Side-chain changes in a minibinder against a bacterial UPF0102 protein

The surface that the binder covered was mostly one face of a helix in the bacterial UPF0102 protein SAMN05660297_00177. Aromatic and aliphatic side chains lay along it beside a run of glutamines, with charged residues in the adjoining loops. The binder was a minibinder of 69 residues with three helices.

Target sequence: MNKKTGNYGEALSKKYLIDKGYFIIATNYRTKVGEIDIIAQKDDIVVFIEVKTRKNSTFGLPRESVNFKKQSTIYIIAQQYIQQKKLKNMSFRFDVIEVLLMRDQIQINHIENAF

Starting binder sequence: QNEENDPPATRRARRRTRRALRRFARRATELIREAIESGNVTDDELAEMFLSSPEHRELMRLIDELERQ

Predicted structure:
């Protein structure tokens, strides 16, 4: 169930990023350590993006410790990506996109430099 | 997260954890550079280098402590 909601939130995030001028490099980039939802680029900045999709504004925010664990995992995967692609002379950024699916509307909050 | 409303002990623990994450990130960058220079490091070996590093262990310890706050 959450898989279909997450896929929808990721599709919305991709469209949002494209509309903002980003080039989408990869989605669901996996290694044995975990997954990064979206890798995108704008100018000389490569951005590793975690997408958080929620159906209700009444849900609480995730616990901070869960965020730190995910952030460490994303850092590991990002470094693996950078090594595999031999990226040089690029800046790197770690963002969160929050997608809130409401009955009548969709809200997207793009948090640059989230971690 | 409304960090300004947390108890002082929780705010201190969060700051320590954020610093530990930054240290891990810097160490990971150093480990990648070393792996590139040495060559022939697989993705699995690289992941093990990150996960077994003292910086990663310290980060996990601080995250566990934060969960008890």
């Amino acid at each position: 169930m959450n898989k279909k909601t997450g896929n929808y939130g990721e599709a919305l995030s991709k469209k949002y990023l494209i509309d903002k001028g980003y080039f989408i490099i990869a989605t669901n980039y996996r290694t044995k350590v975990g997954e990064i939802d979206i890798i995108a680029q704008k100018d000389d900045i490569v951005v590793f993006i975690e997408v958080k999709t929620r159906k209700n504004s009444t849900f609480g925010l995730p616990r901070e410790s869960v965020n730190f664990k995910k952030q460490s995992t994303i850092y590991i995967i990002a470094q693996q990506y950078i090594q595999q692609k031999k990226l040089k002379n690029m800046s790197f950024r770690f963002d969160v996109i929050e997608v809130l699916l409401m009955r009548d509307q969709i809200q997207i909050n793009h948090i640059e430099n989230a971690f | 997260q409304n960090e300004e409303n947390d108890p002082p002990a929780t705010r201190r623990a969060r700051r320590r954890t954020r610093r530990a994450l930054r240290r891990f990130a810097r160490r990971a960058t150093e480990l990648i550079r070393e792996a590139i220079e040495s060559g022939n490091v697989t993705d699995d070996e690289l992941a093990e280098m990150f996960l077994s590093s003292p910086e990663h262990r310290e980060l996990m310890r601080l995250i566990d402590e934060l969960e008890r706050q």

Every structure and binding outcome here came from computation, and nothing was measured. Each mutant was made from the best design so far, called the template, and compared with it. The starting binder served as the first template.

T29A replaced Thr29, in the binder's first helix, which only grazed target Gln79. Of the two, template and mutant, neither was predicted to be the better binder, so the template was kept. Ala29 made the same glancing contact, suggesting that the threonine hydroxyl added little in this setting.

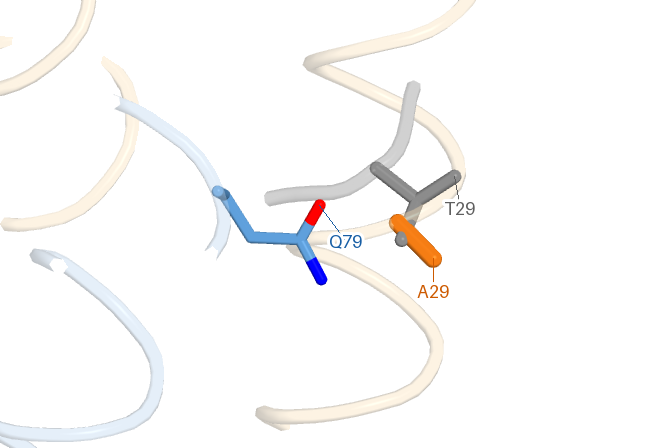
T29A is shown with the old side chain in gray, the new one in orange and target Gln79 in blue. Throughout, dashed lines are the polar contacts of just the one model drawn; only those that persist from model to model count as bonds in the text.

L21F changed a first-helix leucine that nestled among target Phe68, Gln71, Ser72 and Tyr75. With this mutation, the binder was expected to hold the target just as strongly, and Leu21 stayed. Phe21 rested against only Gln71 and Ser72, while binder Glu3 replaced binder Leu66 in packing against target Glu64. The site apparently accepted a ring without rewarding it.

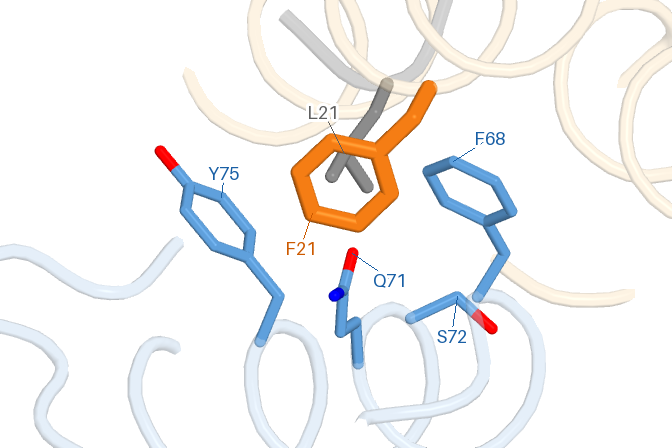
L21F is shown with target Phe68, Gln71, Ser72 and Tyr75.

L59Q put a polar amide in place of a third-helix leucine that scarcely reached target Ser72. The predicted direction of binding was downward, and the mutation was dropped. The mutant could not be placed reliably on the target. Since Leu59 made so little direct contact, its role may have been to hold the binder's own helices together.

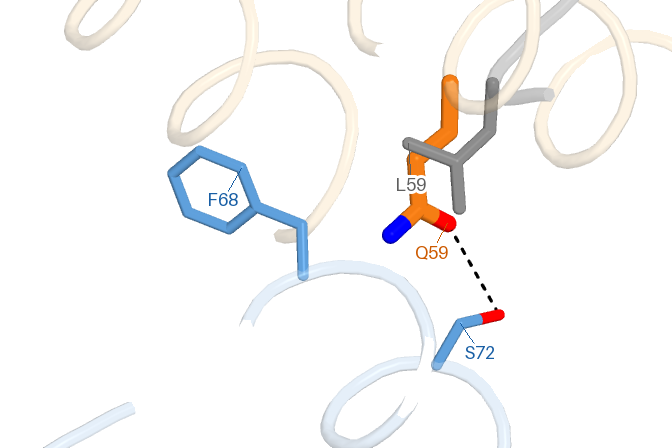
L59Q is shown with target Phe68 and Ser72.

T17Y enlarged a first-helix threonine that lay against target Phe68. Swapping in tyrosine left a weaker predicted binder, so Thr17 was retained. No dependable model of the complex emerged, though one possibility was that the ring needed more room than Phe68 allowed.

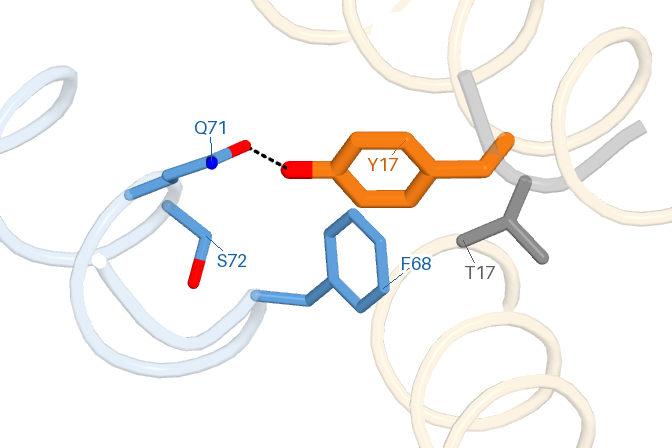
T17Y is shown with target Phe68, Gln71 and Ser72.

R18W removed a first-helix arginine that formed a salt bridge with target Glu64 and leaned on target Phe68. Predicted binding stayed put, as did the template. Trp18 packed against target Val66, Phe68 and Phe115. Binder Arg14 and Ile63 lost their packing against target Glu64 and Ser65, respectively, and binder Glu3 no longer sat near the like charge of Glu64. New hydrophobic contact and less repulsion may have offset the losses.

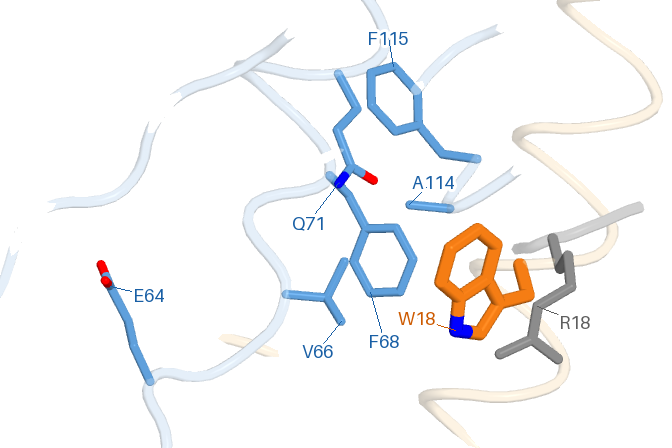
R18W is shown with target Glu64, Val66, Phe68 and Phe115.

T29H placed an imidazole ring where binder Thr29 brushed target Gln79. Neither template nor mutant came out ahead in predicted binding, and threonine stayed. His29 also barely reached Gln79, which probably explained why a larger side chain mattered as little as a smaller one had.

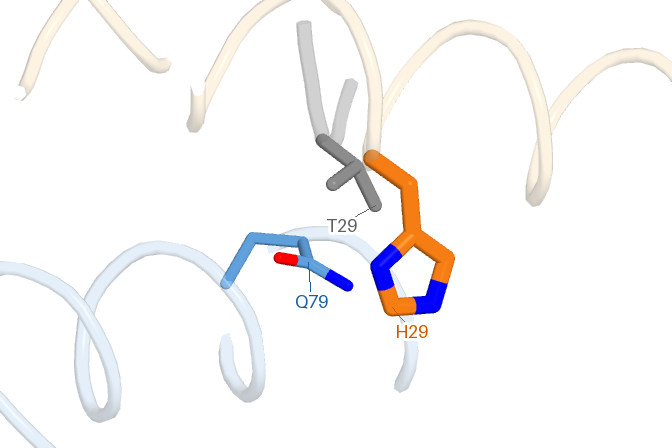
T29H is shown with target Gln79.

L59V shortened binder Leu59, at the fringe of target Ser72, while keeping it hydrophobic. So altered, the binder was predicted to bind less strongly, and it was set aside. Its position on the target was uncertain. Hydrophobic character alone seemed insufficient, perhaps because valine has less reach than leucine and suits a helix less well.

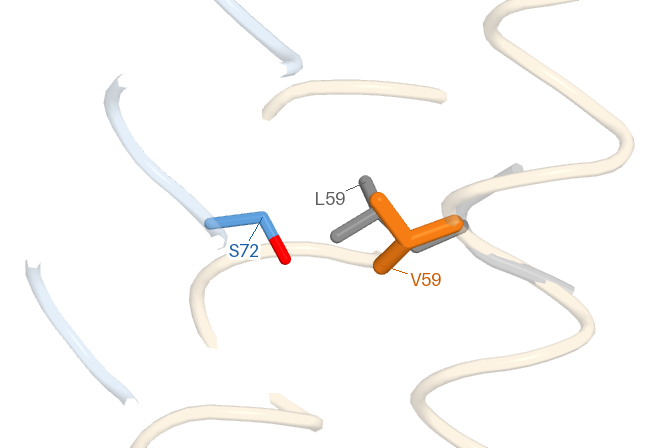
L59V is shown with target Ser72.

T17M exchanged binder Thr17, which rested on target Phe68, for a long, flexible side chain. Computed binding moved downward, leaving the template unchanged. There was no trustworthy arrangement from which to read contacts, but flexibility apparently did not make up for added length.

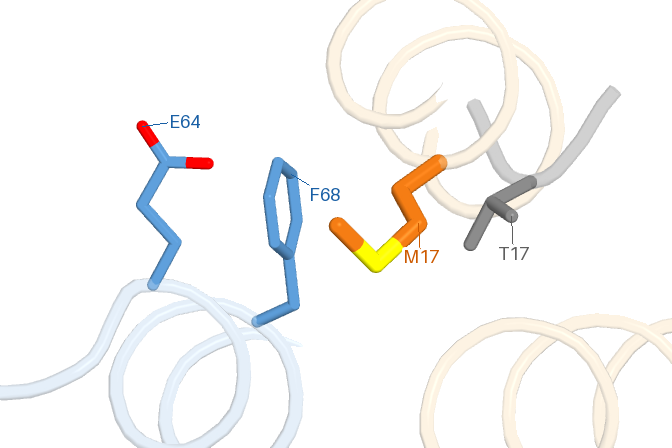
T17M is shown with target Glu64 and Phe68.

T17W put the largest side chain at the same point of contact with target Phe68. The swap produced a weaker binder in the prediction and was not kept. This mutant also lacked a convincing placement, consistent with limited space around binder position 17.

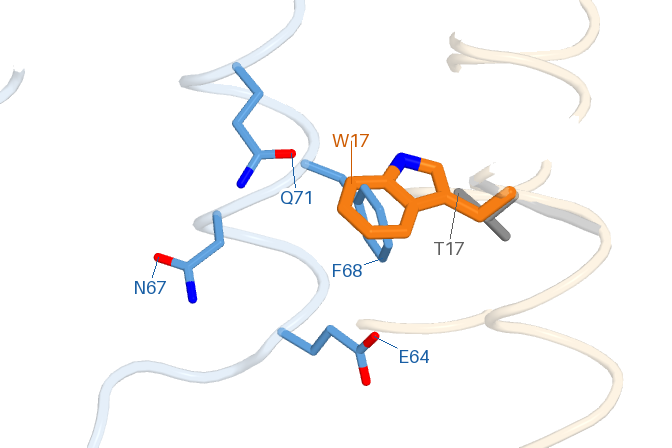
T17W is shown with target Glu64, Asn67, Phe68 and Gln71, with the mutant laid onto the template's pose.

A25M lengthened a first-helix alanine whose methyl group sat against target Tyr75. Predicted binding went up sharply, and the mutant became the template. Met25 packed against Tyr75 and also made a backbone hydrogen bond with it. Binder Ala28 now touched that tyrosine and binder Thr29 hydrogen-bonded to it, although binder Leu21 lost contact with it. Methionine can mold itself to an aromatic ring, and it probably helped settle Tyr75 against this stretch of helix.

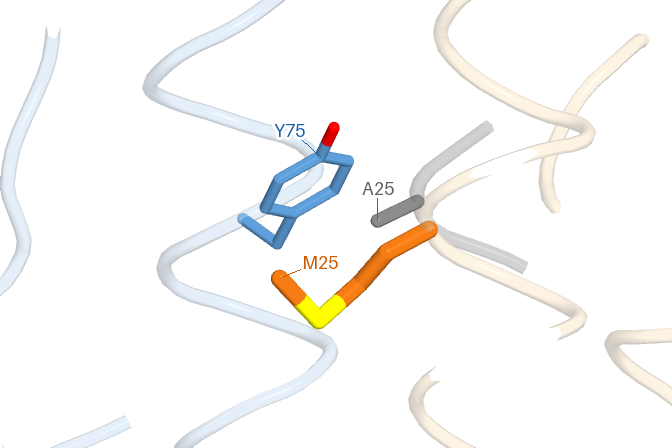
A25M is shown with target Tyr75.

F24Y added a hydroxyl to a first-helix phenylalanine that contacted target Ser72 and Ile76. Of the two designs, the better predicted binder was the template, which was retained. Tyr24 touched the same residues, so the contacts did not explain the loss. Burying a hydroxyl without a good partner was one possible cost.

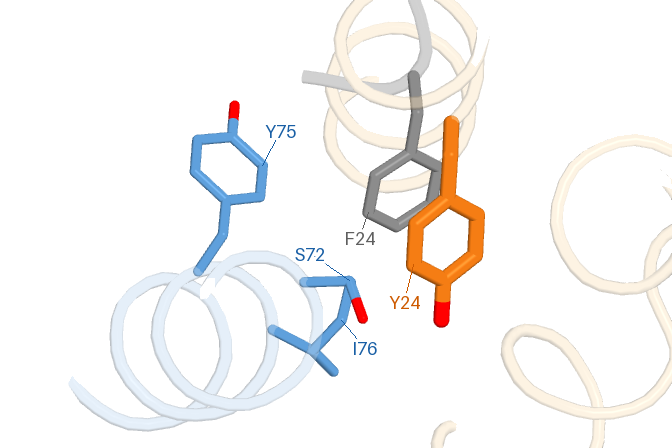
F24Y is shown with target Ser72, Tyr75 and Ile76.

D43P replaced an aspartate near the start of the binder's second helix, where it made a backbone hydrogen bond with target Gln80. With proline there, the binder was expected to bind more strongly, and the template became A25M/D43P. Pro43 preserved the bond and also packed against Gln80, while binder Val41 gained a backbone hydrogen bond with target Gln83. Proline often fits the first turn of a helix, and its rigidity may have steadied the adjoining loop.

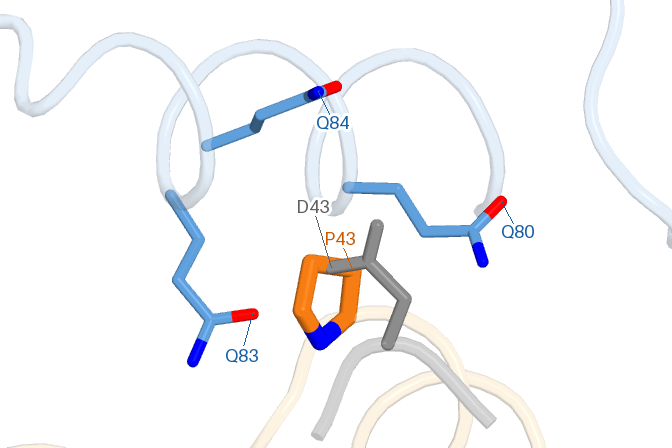
D43P is shown with target Gln80, Gln83 and Gln84.

D6E lengthened an aspartate in the binder's N-terminal loop that had no lasting contact with the target. Predicted binding moved in neither direction, and Asp6 stayed. Glu6 likewise found no steady partner. Binder Asn2 gained contact with target Pro62, and binder Arg14 formed a salt bridge with target Glu64, apparently to no net benefit.

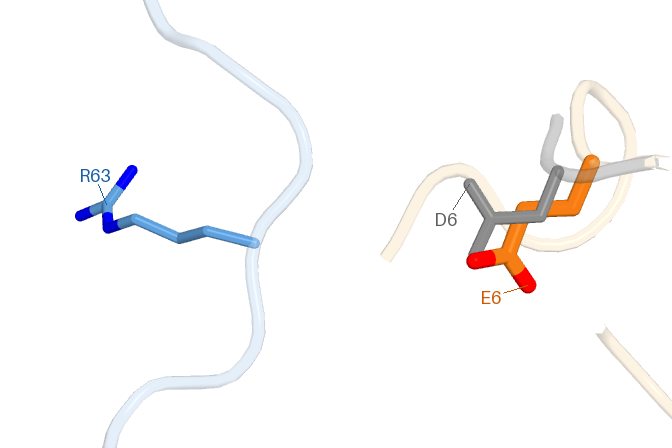
D6E is shown with target Arg63.

T17M was next made on the A25M/D43P template, where binder Thr17 still lay against target Phe68. Swapping in methionine left a much weaker predicted binder, which was discarded. Met17 still packed against Phe68, and binder Met60 reached target Lys69, but binder Asp44 lost its packing against target Lys32. These distant changes suggested that fitting the longer side chain shifted the binder on the target.

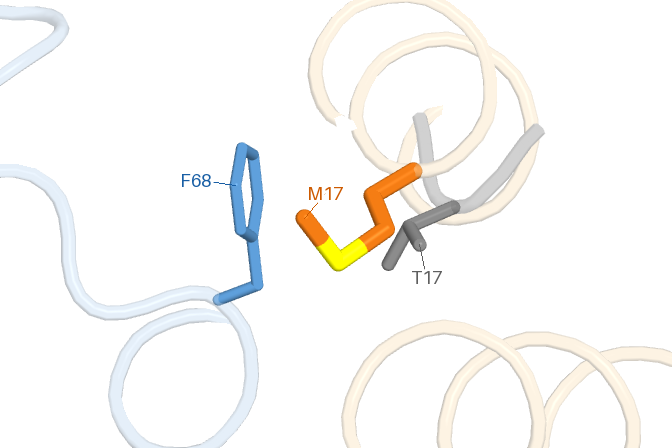
T17M is shown with target Phe68.

N2S shortened an asparagine in the binder's N-terminal loop that lightly brushed target Arg63. Computed binding held steady, and the template stood. Ser2 made an equally faint contact, so the exchange of small polar residues probably altered little.

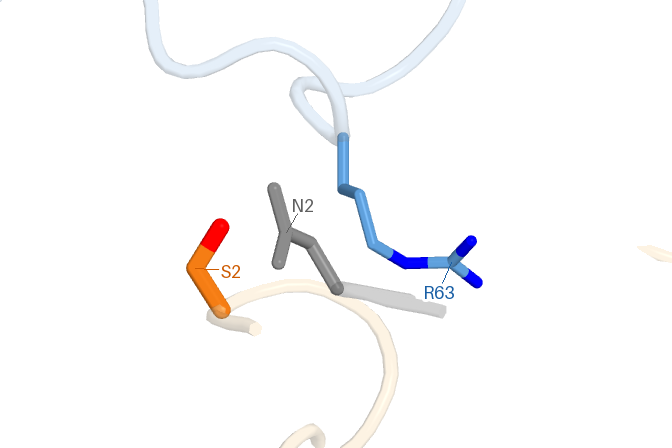
N2S is shown with target Arg63, with the old binder laid onto the new pose.

I32T introduced a smaller, polar side chain where first-helix Ile32 packed against target Gln79. Between template and mutant, the better predicted binder was the mutant by a wide margin, and A25M/I32T/D43P became the template. Thr32 hydrogen-bonded to Gln79 and packed against target Gln79, Ile82 and Gln83. A turn further along, binder Ile36 gained contact with target Ile82, Gln83 and Lys86. The hydroxyl likely suited the glutamine amide, and the reduced bulk may have let the helix lie closer.

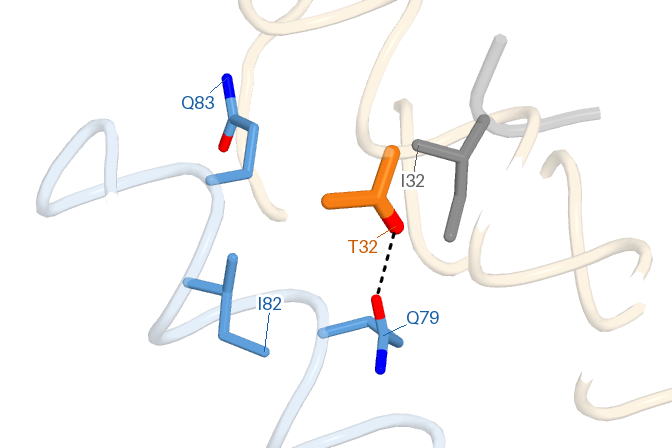
I32T is shown with target Gln79, Ile82 and Gln83.

M25G removed the side chain of binder Met25, a residue that packed against target Tyr75 and shared a backbone hydrogen bond with it. After this mutation, the binder was predicted to hold the target less strongly, so Met25 stayed. Gly25 hardly reached Tyr75, and binder Leu21 lost contact with target Phe68. Both the uncovered ring and glycine's tendency to loosen a helix could have contributed.

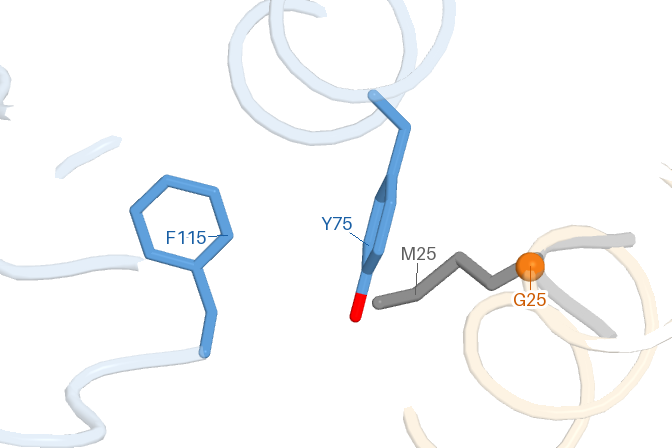
M25G is shown with target Tyr75 and Phe115.

L59E placed a negative charge at binder Leu59, which only skimmed target Ser72. Predicted binding turned steeply downward, and leucine was kept. No reliable bound arrangement was found. Together with the glutamine and valine mutants, this suggested a leucine-sized hydrophobic space in which a charge would be costly.

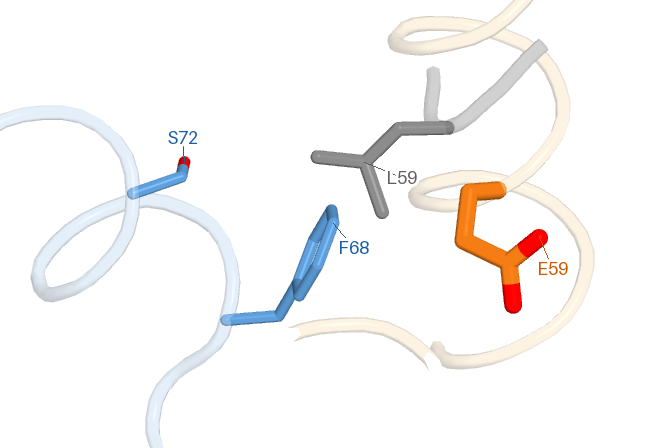
L59E is shown with target Phe68 and Ser72.

E4D shortened a glutamate in the binder's N-terminal loop that had no consistent partner on the target. The swap left an equally good predicted binder and was not carried forward. Asp4 also stayed free of steady contact. Binder Glu3 came near the like charge of target Glu64, with no evident penalty.

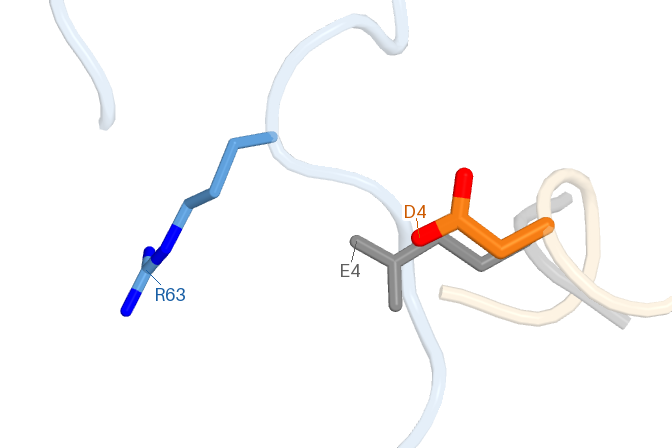
E4D is shown with target Arg63.

The best design overall was A25M/I32T/D43P, which had a confidently modelled interface and was predicted to bind far better than the starting binder.

Final binder sequence: QNEENDPPATRRARRRTRRALRRFMRRATELTREAIESGNVTPDELAEMFLSSPEHRELMRLIDELERQ

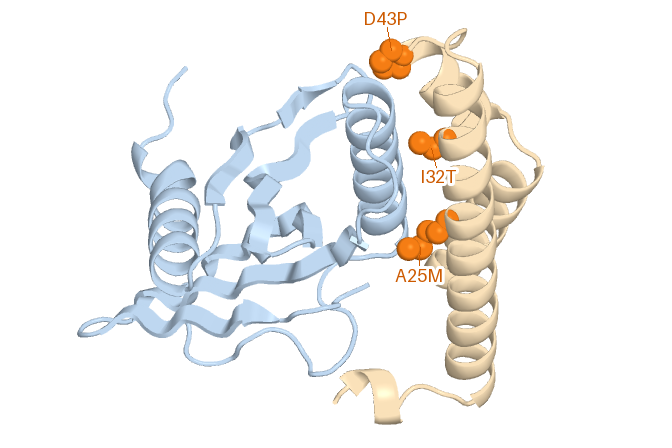
The final complex is shown with the target in pale blue, the binder in pale orange and the side chains of A25M/I32T/D43P as orange spheres.

The predictions favored a binder that matched the changing chemistry along the target helix. Binder Arg14, Thr17, Arg18, Leu21, Ile63 and Leu66 surrounded target Phe68, with compact threonine preferred at position 17. Binder Phe24, Phe50 and Leu51 gave target Ile76 a hydrophobic cover, and target Tyr75 was best served by a long, pliable methionine at binder position 25, supported by Ala28 and Thr29. Toward target Gln79, Gln80 and Gln83, the predictions favored a small hydrogen-bonding threonine at binder position 32 and a rigid proline at position 43.

The binder changes to avoid, by the same predictions, were extra bulk at position 17, a ring hydroxyl at 24, little or no side chain at 25, and a shorter, polar or charged replacement for Leu59, despite its slight contact with the target. Aromatic replacements at positions 18 and 21 and conservative changes in the N-terminal loop were tolerated but brought no predicted gain.